# A minibinder strand surface against a phosphotransferase EIIA protein

The site on this target mixes nonpolar side chains with charged residues and exposed loop backbone, so a binder has to cover greasy surface while accommodating polar groups close by. The target is the EIIA 2 component of a phosphoenolpyruvate-dependent sugar phosphotransferase system from Weissella, or possibly one domain of it. All structures and outcomes here are computed, so every effect on binding is a prediction and not a measurement.

Target sequence: MVKLEFLSVSKIPDTQTLSQLIAERFQLNVIQVQQNILNRENLGSTMIAPDISMPHVEMPNIIKQGLFLITNKQSFMLVLVIDSNQPDEQLIAILKGLLVEQSLEKLRKASSQQDFEKLIGEVKNYAIG

Starting minibinder, 90 residues: DDFDLDVFVNKTEDGANVIVIRQDKKTGSFDLIIFEILREELETDVKVEYKKGGKEITKKEIIKVTKKEFENYDDLKKKLEKKFRKIFSN

Computed backbone of the complex, before any changes:
Amino acid sequence: MVKLEFLSVSKIPDTQTLSQLIAERFQLNVIQVQQNILNRENLGSTMIAPDISMPHVEMPNIIKQGLFLITNKQSFMLVLVIDSNQPDEQLIAILKGLLVEQSLEKLRKASSQQDFEKLIGEVKNYAIG
Amino acid sequence: DDFDLDVFVNKTEDGANVIVIRQDKKTGSFDLIIFEILREELETDVKVEYKKGGKEITKKEIIKVTKKEFENYDDLKKKLEKKFRKIFSN
Repeated sequence: MVKLEFLSVSKIPDTQTLSQLIAERFQLNVIQVQQNILNRENLGSTMIAPDISMPHVEMPNIIKQGLFLITNKQSFMLVLVIDSNQPDEQLIAILKGLLVEQSLEKLRKASSQQDFEKLIGEVKNYAIG
Repeated sequence: DDFDLDVFVNKTEDGANVIVIRQDKKTGSFDLIIFEILREELETDVKVEYKKGGKEITKKEIIKVTKKEFENYDDLKKKLEKKFRKIFSN
């Protein structure tokens, strides 16, 4: 089952704070999460739009895979938490449906957990492939 | 092909953000490649990392597009799909 988390913030968290939030919500080791995020940032940008980043945690044996949307209404972090060995197929399908411009416009308007869950529900209903 | 390929392009004021998703049909391995093409350069080096049959592969690729391809979303997406399909089929 894909885990969905939403958090509204006044200031976009730094990597240390972000890692703590992810580890707490997804029951992961905070040091491993932080290292995974930093390693990915060293490979290149995670910006999928001018105002949307997609930090991702990609590790083996992740029990709770999903998405974590963090926003201060001007900037959006769409955190991807995915098992590197056994990626959740529903999560991948959701991601593909979410990365199109129409879905990203709706993501920018999400202001609650319920808004985020509704968007993902819509994406699942229209996901093809 | 022994993989699924999806390419997403998001235009910006300064260029385009590109997201490439590769999924191995046999193992289900998932790979995500993100890079930017700047409007004023139309060329970028991309470090392509993916897993094929459980083995990690790293390639350095030059992605170059014409101005006409860049200005037309469908043309840009098709160019990138063709390029990455070739990269992953090698």

The binder presents four strands to the target's helices, strands and a loop running from Ser45 to Pro50. Each trial makes one substitution in the running best and is compared with it. Only substitutions that rank higher are carried forward.

## Strands 1 and 4 against the target helices

Trial 1 makes D6Y in strand 1, where binder Asp6 lies against target Lys96 and forms a salt bridge with it. The variant ranks far lower. It has no reliably predicted binding position, so its contacts are unknown. Removing the negative charge that pairs with the lysine is a likely cause, though the ring's bulk may also matter.

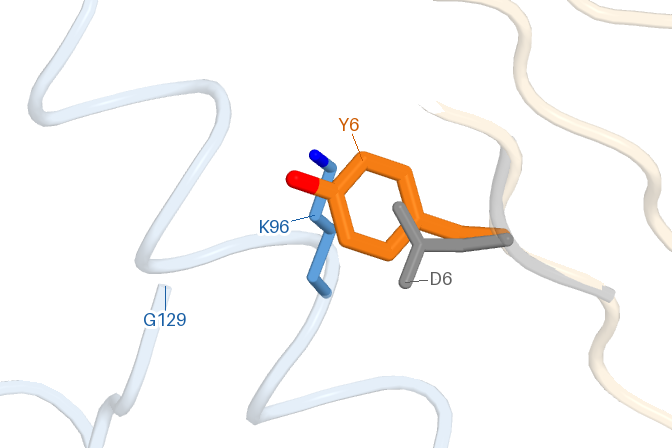
D6Y is laid onto the earlier design's pose near target Lys96 and Gly129, with the old side chain gray, the new one orange and target residues blue. The close-ups each come from a single predicted structure, whose polar contacts are dashed; the text counts only contacts that most of the models share.

Trial 2 tests K47I in strand 4, where binder Lys47 rests on target Leu43. This design ranks higher and becomes the running best. Ile47 only grazes Leu43, so the contacts do not explain the gain. One possibility is that isoleucine, whose branching near the backbone suits strands, steadies the binder itself.

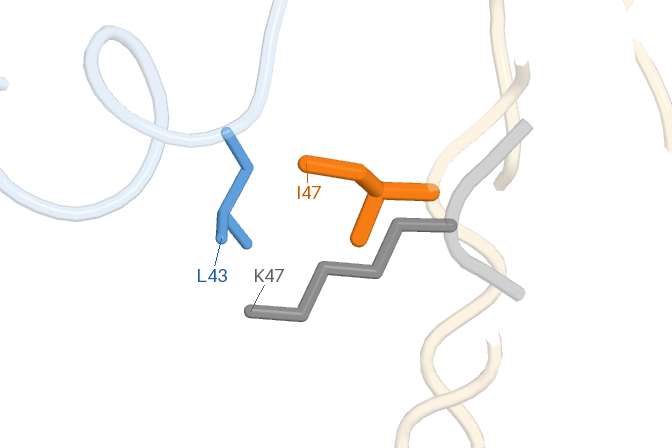
K47I is shown beside target Leu43.

## Strand 3 at the target loop

In trial 3, I34P replaces binder Ile34, which sits against target Thr46. The result ranks far lower. Pro34 touches target Arg40 and Thr46, while binder Ile21 loses target Leu95. Proline has no backbone amide hydrogen to donate and restricts the chain's geometry, so it probably distorts the strand.

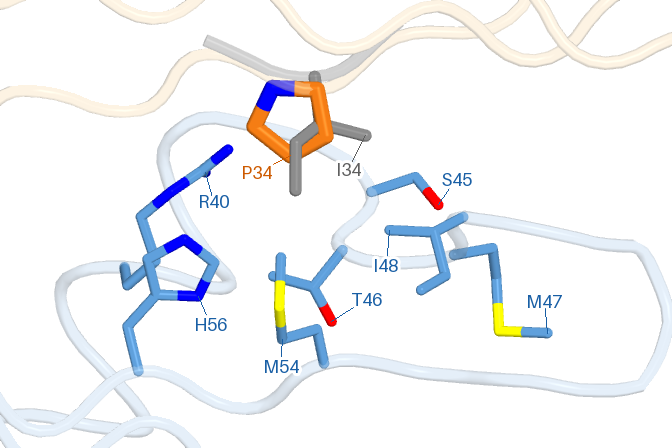
I34P is shown with target Arg40, Ser45 through Ile48, Met54 and His56.

Trial 4 puts I34W at the same contact with target Thr46. It too ranks far lower, and the modeled complex is too uncertain to assign contacts. Tryptophan may be too large for the space beside the loop. Together, the two substitutions suggest a need for a moderately sized residue that suits a strand.

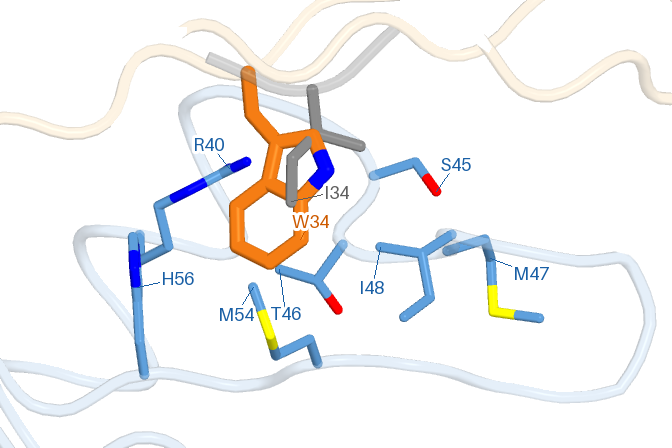
I34W appears among target residues including Thr46, Met54 and His56.

## Strands 1 and 2 around target Lys96 and Ile48

Trial 5 introduces I21Y in strand 2, where binder Ile21 contacts target Leu95 and Lys96. The design ranks far lower than the running best. Tyr21 meets target Ile92 and Lys96, and new contacts appear elsewhere, including a salt bridge from binder Lys51 to target Glu58. However, binder Asn10 and Gln23 lose their hydrogen bonds to the target's Ile48 backbone and Glu89, respectively. Such scattered changes suggest that the ring shifts the whole binder.

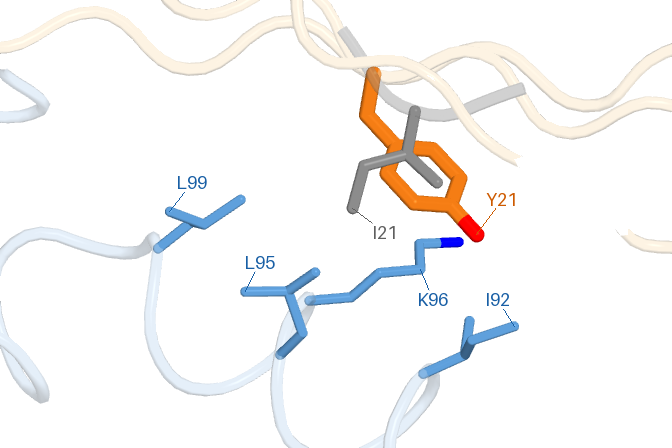
I21Y is shown with target Ile92, Leu95, Lys96 and Leu99.

Trial 6, D6E, lengthens the binder aspartate that lies against target Lys96 and pairs with its charge. This variant ranks lower. Glu6 keeps the salt bridge but loses the close packing. Charge alone therefore seems insufficient, and the shorter aspartate probably fits the spacing better.

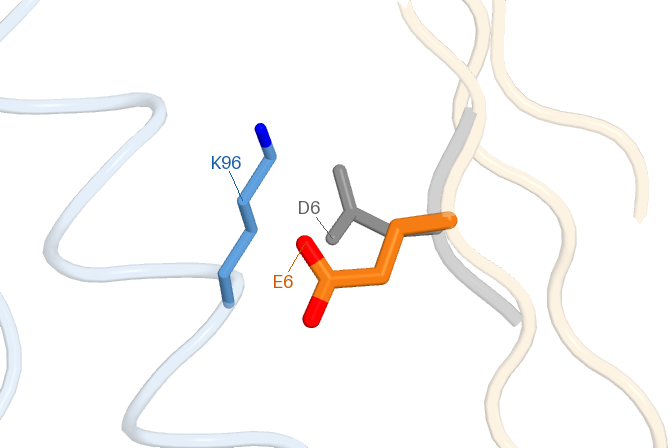
D6E appears next to target Lys96.

With I21M, trial 7 revisits the binder isoleucine on target Leu95 and Lys96. The ranking is about the same. Met21 keeps both partners, while binder Ile34 gains target Ser45 and binder Phe30 and Leu32 lose target Leu80 and Met54, respectively. A flexible nonpolar chain appears to be an adequate stand-in, but Ile21 stays.

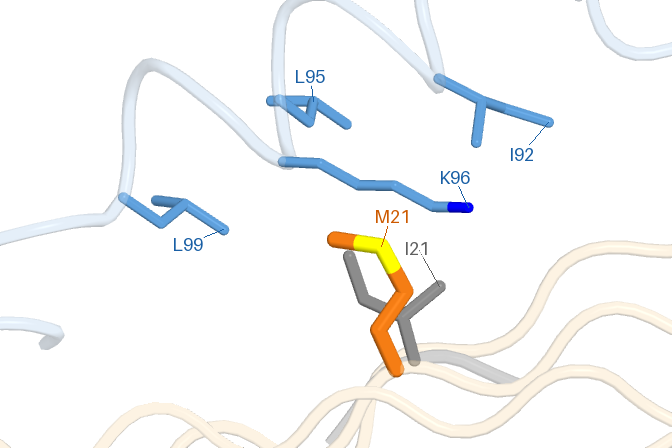
I21M is drawn beside target Ile92, Leu95, Lys96 and Leu99.

Trial 8 makes I19W in strand 2, where binder Ile19 leans on target Ile48. It ranks far lower, and no dependable arrangement of the two proteins emerges. The large indole ring plausibly keeps the strand from settling against the target.

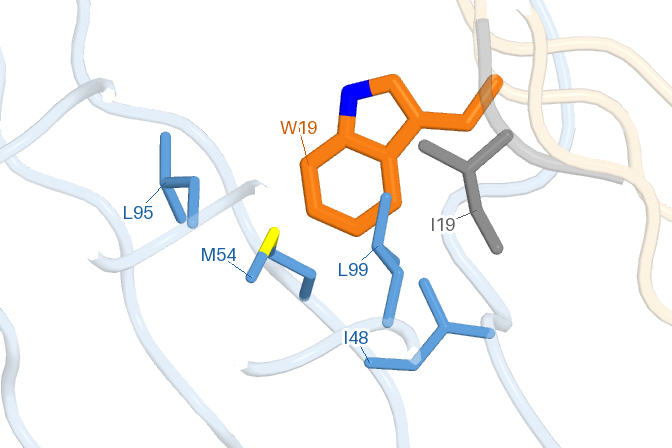
I19W is shown with target Ile48, Met54, Leu95 and Leu99.

Trial 9 tries I19V at the same contact with target Ile48. The variant ranks higher, and Val19 joins Ile47 in the running best. Valine touches target Leu99 as well as Ile48. Binder Asn17 gains target Ala49, although binder Asn10 loses its hydrogen bond to the Ile48 backbone. Read alongside the tryptophan result, this suggests a tight space where a smaller side chain seats better.

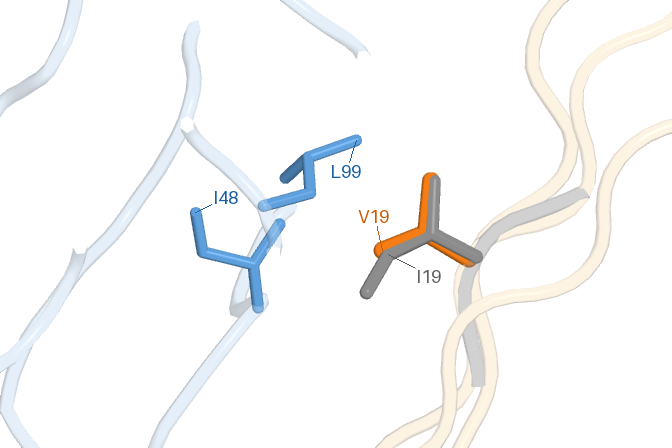
I19V appears with target Ile48 and Leu99.

## Strand 1 near target Leu99, and neighboring strand 2

Trial 10 applies F8N to binder Phe8, whose ring spans target Lys96, Leu99 and Val100. The design ranks far lower. Asn8 reaches only Leu99. A short polar amide probably cannot replace a ring that covers both nonpolar side chains and the hydrocarbon stem of a lysine.

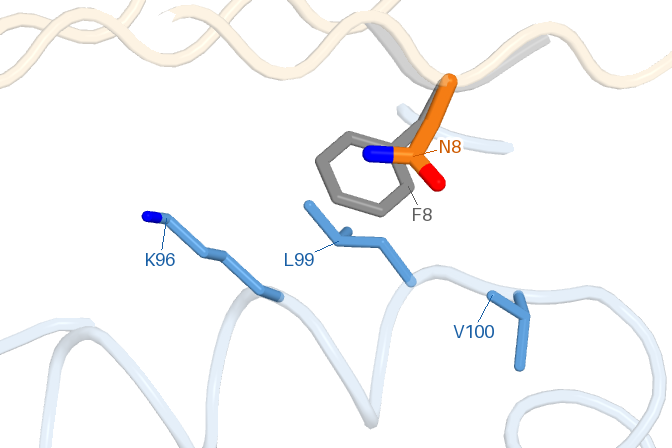
F8N is shown with target Lys96, Leu99 and Val100.

In trial 11, N10K replaces binder Asn10, which in the running best forms a hydrogen bond with target Glu101. This one ranks lower. Lys10 lies along Glu101 and makes a salt bridge to it, but among other shifts, binder Phe8 loses target Val100. The charge pair may not repay the disturbed packing and the cost of restraining a long side chain.

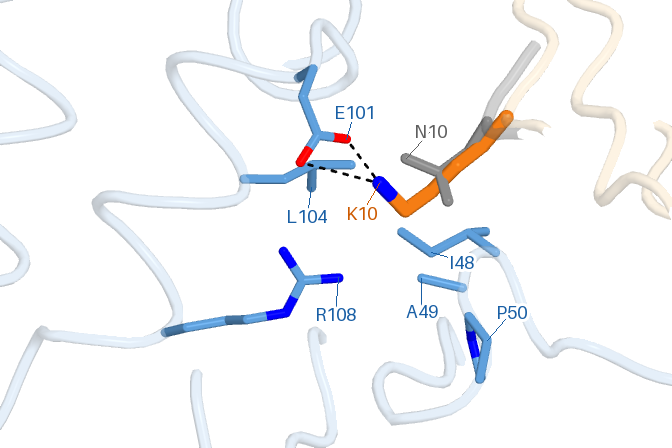
N10K is drawn among target residues including Ile48, Ala49, Glu101 and Arg108.

Trial 12, F8K, again replaces the binder ring covering target Lys96, Leu99 and Val100. It ranks far lower. Lys8 touches Lys96 and Val100 and donates a hydrogen bond to the Lys96 backbone, but Leu99 is lost, as is binder Asp6's salt bridge to Lys96. The added positive charge probably disrupts that neighboring pair.

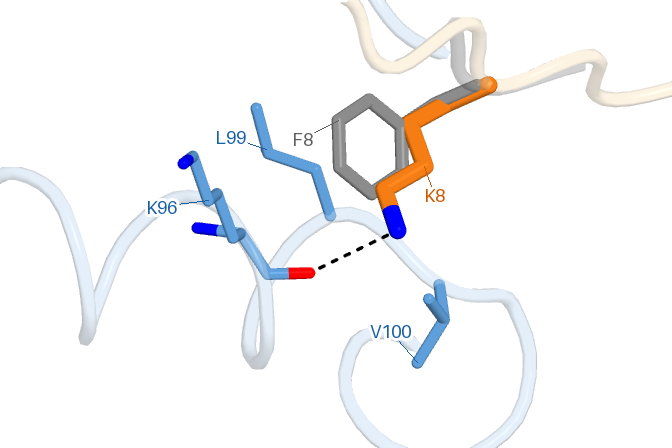
F8K appears beside target Lys96, Leu99 and Val100.

Trial 13 tests R22Y in strand 2, where binder Arg22 has no consistent target partner. The ranking is essentially unchanged, and Arg22 is retained. Tyr22 also makes no lasting contact, while target Leu95 trades binder Ile21 for binder Leu32. This position probably faces away from the interface.

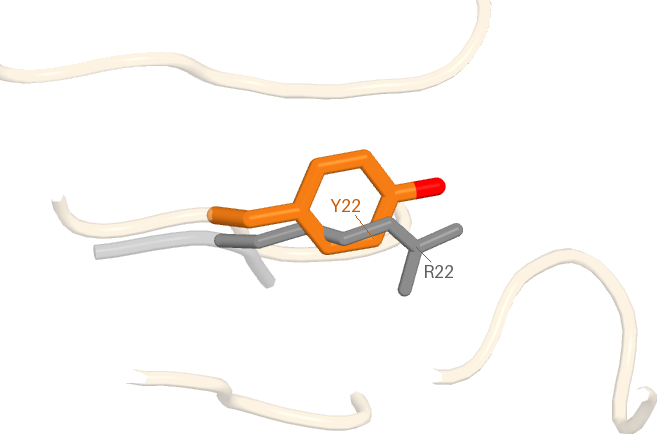
R22Y is shown with no target residue near enough to draw.

Trial 14 uses F8V at the binder phenylalanine over target Lys96, Leu99 and Val100. The variant ranks far lower. Val8 keeps Leu99 and Val100 but misses Lys96. Binder Asn10 and Asn17 add hydrogen bonds to the target backbone, while binder Ile21 and Leu32 lose some packing. With amide, cationic and small nonpolar replacements all faring poorly, the ring's breadth seems to matter as well as its nonpolar character.

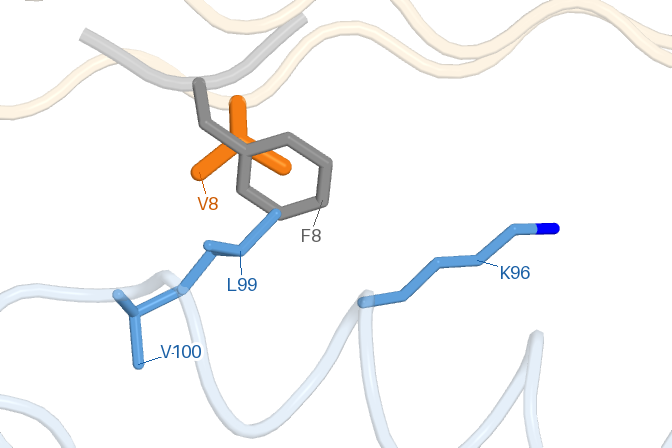
F8V is drawn with target Lys96, Leu99 and Val100.

## Strands 2 and 3 between the target loop and Ile92

Trial 15 makes G15Q in strand 2, where binder Gly15 has no persistent contact with the target. The design ranks higher, so the running best now carries Gln15 with Val19 and Ile47. Gln15 rests against target Pro50, and target Ser45 gains a contact with binder Ile34 and a hydrogen bond with binder Glu36. Added loop coverage may explain the gain, as may a less flexible backbone once glycine is gone.

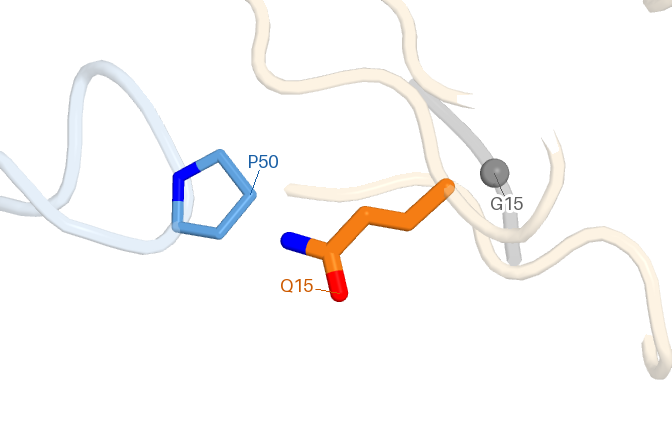
G15Q is shown beside target Pro50.

Trial 16 introduces F30R in strand 3, where binder Phe30 nestles among target Ile82, Pro87, Ile92 and Leu95. It ranks far lower, and the binder cannot be placed with confidence. The likely problem is the cost of burying a charge among these nonpolar side chains.

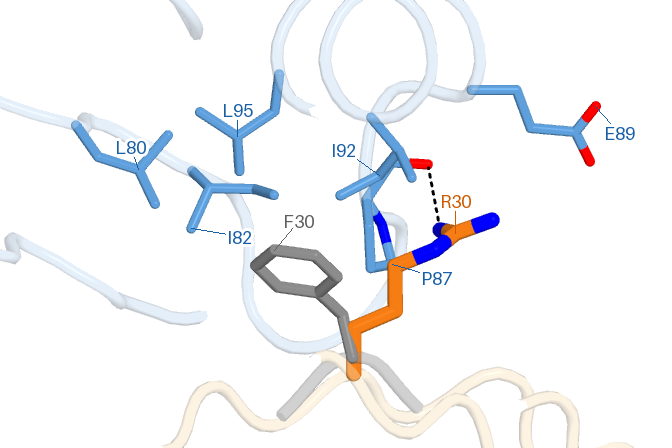
F30R appears with target Leu80, Ile82, Pro87, Glu89, Ile92 and Leu95.

In trial 17, I21R changes binder Ile21, which now contacts only target Lys96. The result ranks far lower. Arg21 just brushes target Ile92, binder Gln23 loses its hydrogen bond to target Glu89, and binder Leu32 leaves target Met54. A positive charge probably suits neither the nonpolar helix face nor the adjacent Lys96.

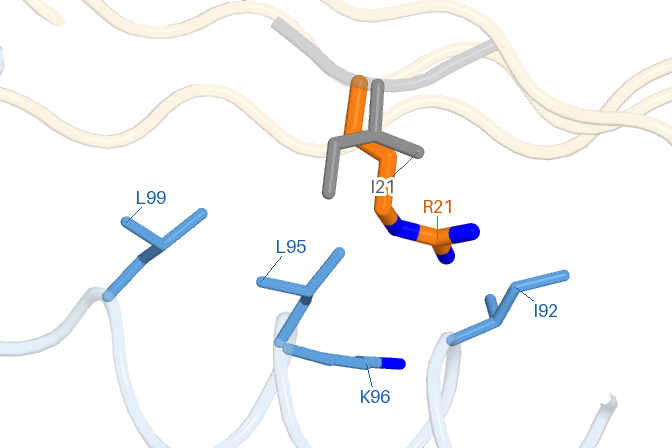
I21R is shown with target Ile92, Leu95, Lys96 and Leu99.

Trial 18, F30W, enlarges the binder ring set among target Ile82, Pro87, Ile92 and Leu95. It ranks about level with the running best, which keeps Phe30. Trp30 holds those contacts and adds target Leu80, and binder Gln23 gains a hydrogen bond to target Lys96. This patch appears to accept either aromatic ring without rewarding the extra size.

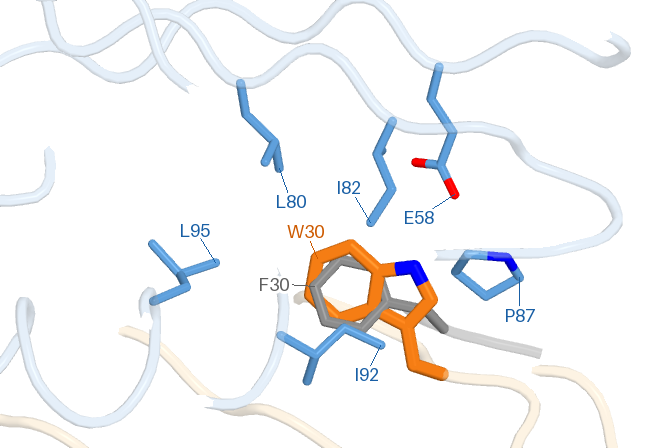
F30W is drawn with target Glu58, Leu80, Ile82, Pro87, Ile92 and Leu95.

Trial 19 tests E36N in strand 3, where binder Glu36 forms a hydrogen bond with target Ser45. The ranking hardly moves, and Glu36 stays. Asn36 preserves the bond, and binder Glu49 picks up target Leu43. The serine seems to accept a neutral partner as readily as a charged one.

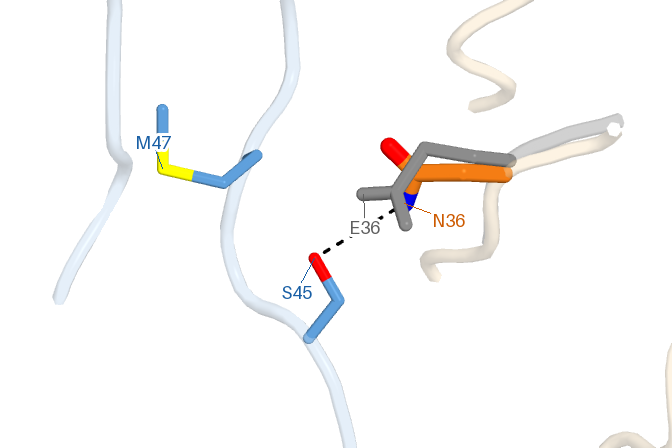
E36N appears beside target Ser45 and Met47.

## The interface as a whole

The best design overall comes from trial 15 and combines K47I, I19V and G15Q. It ranks far higher than the start, and its interface is predicted with confidence.

Final sequence: DDFDLDVFVNKTEDQANVVVIRQDKKTGSFDLIIFEILREELETDVIVEYKKGGKEITKKEIIKVTKKEFENYDDLKKKLEKKFRKIFSN

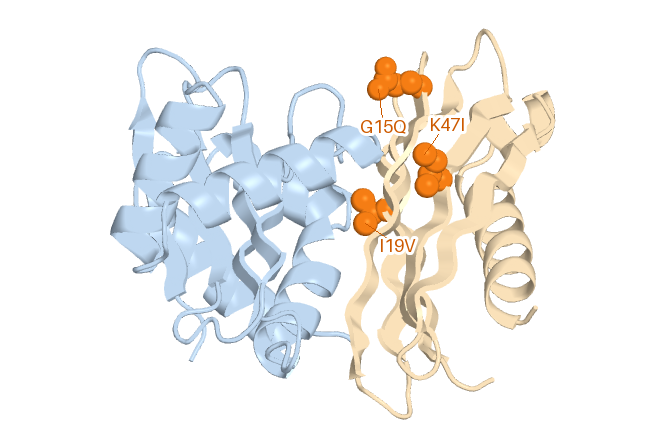
The final complex is shown with the target pale blue, the binder pale orange and the side chains that differ from the start as orange spheres.

The predictions favor two aromatic anchors on the binder. Position 8 is best as phenylalanine, spread over target Lys96, Leu99 and Val100. Position 30 takes phenylalanine or tryptophan against target Ile82, Pro87, Ile92 and Leu95. Between and beside them, modest nonpolar side chains fare best: valine at binder position 19 against target Ile48 and Leu99, isoleucine or methionine at 21 against the helix, and isoleucine at 34 against target Thr46.

Around this core, the predictions favor aspartate at binder position 6 for target Lys96, asparagine over lysine at 10, and glutamine over glycine at 15 beside target Pro50. Either glutamate or asparagine serves at 36, and isoleucine is preferred to lysine at 47 despite little contact.

They disfavor large rings at binder positions 6, 19, 21 and 34, proline at 34, small side chains at 8, and positive charge at 8, 21 or 30. In these models, a new hydrogen bond or salt bridge is a poor trade for disturbing the nonpolar fit.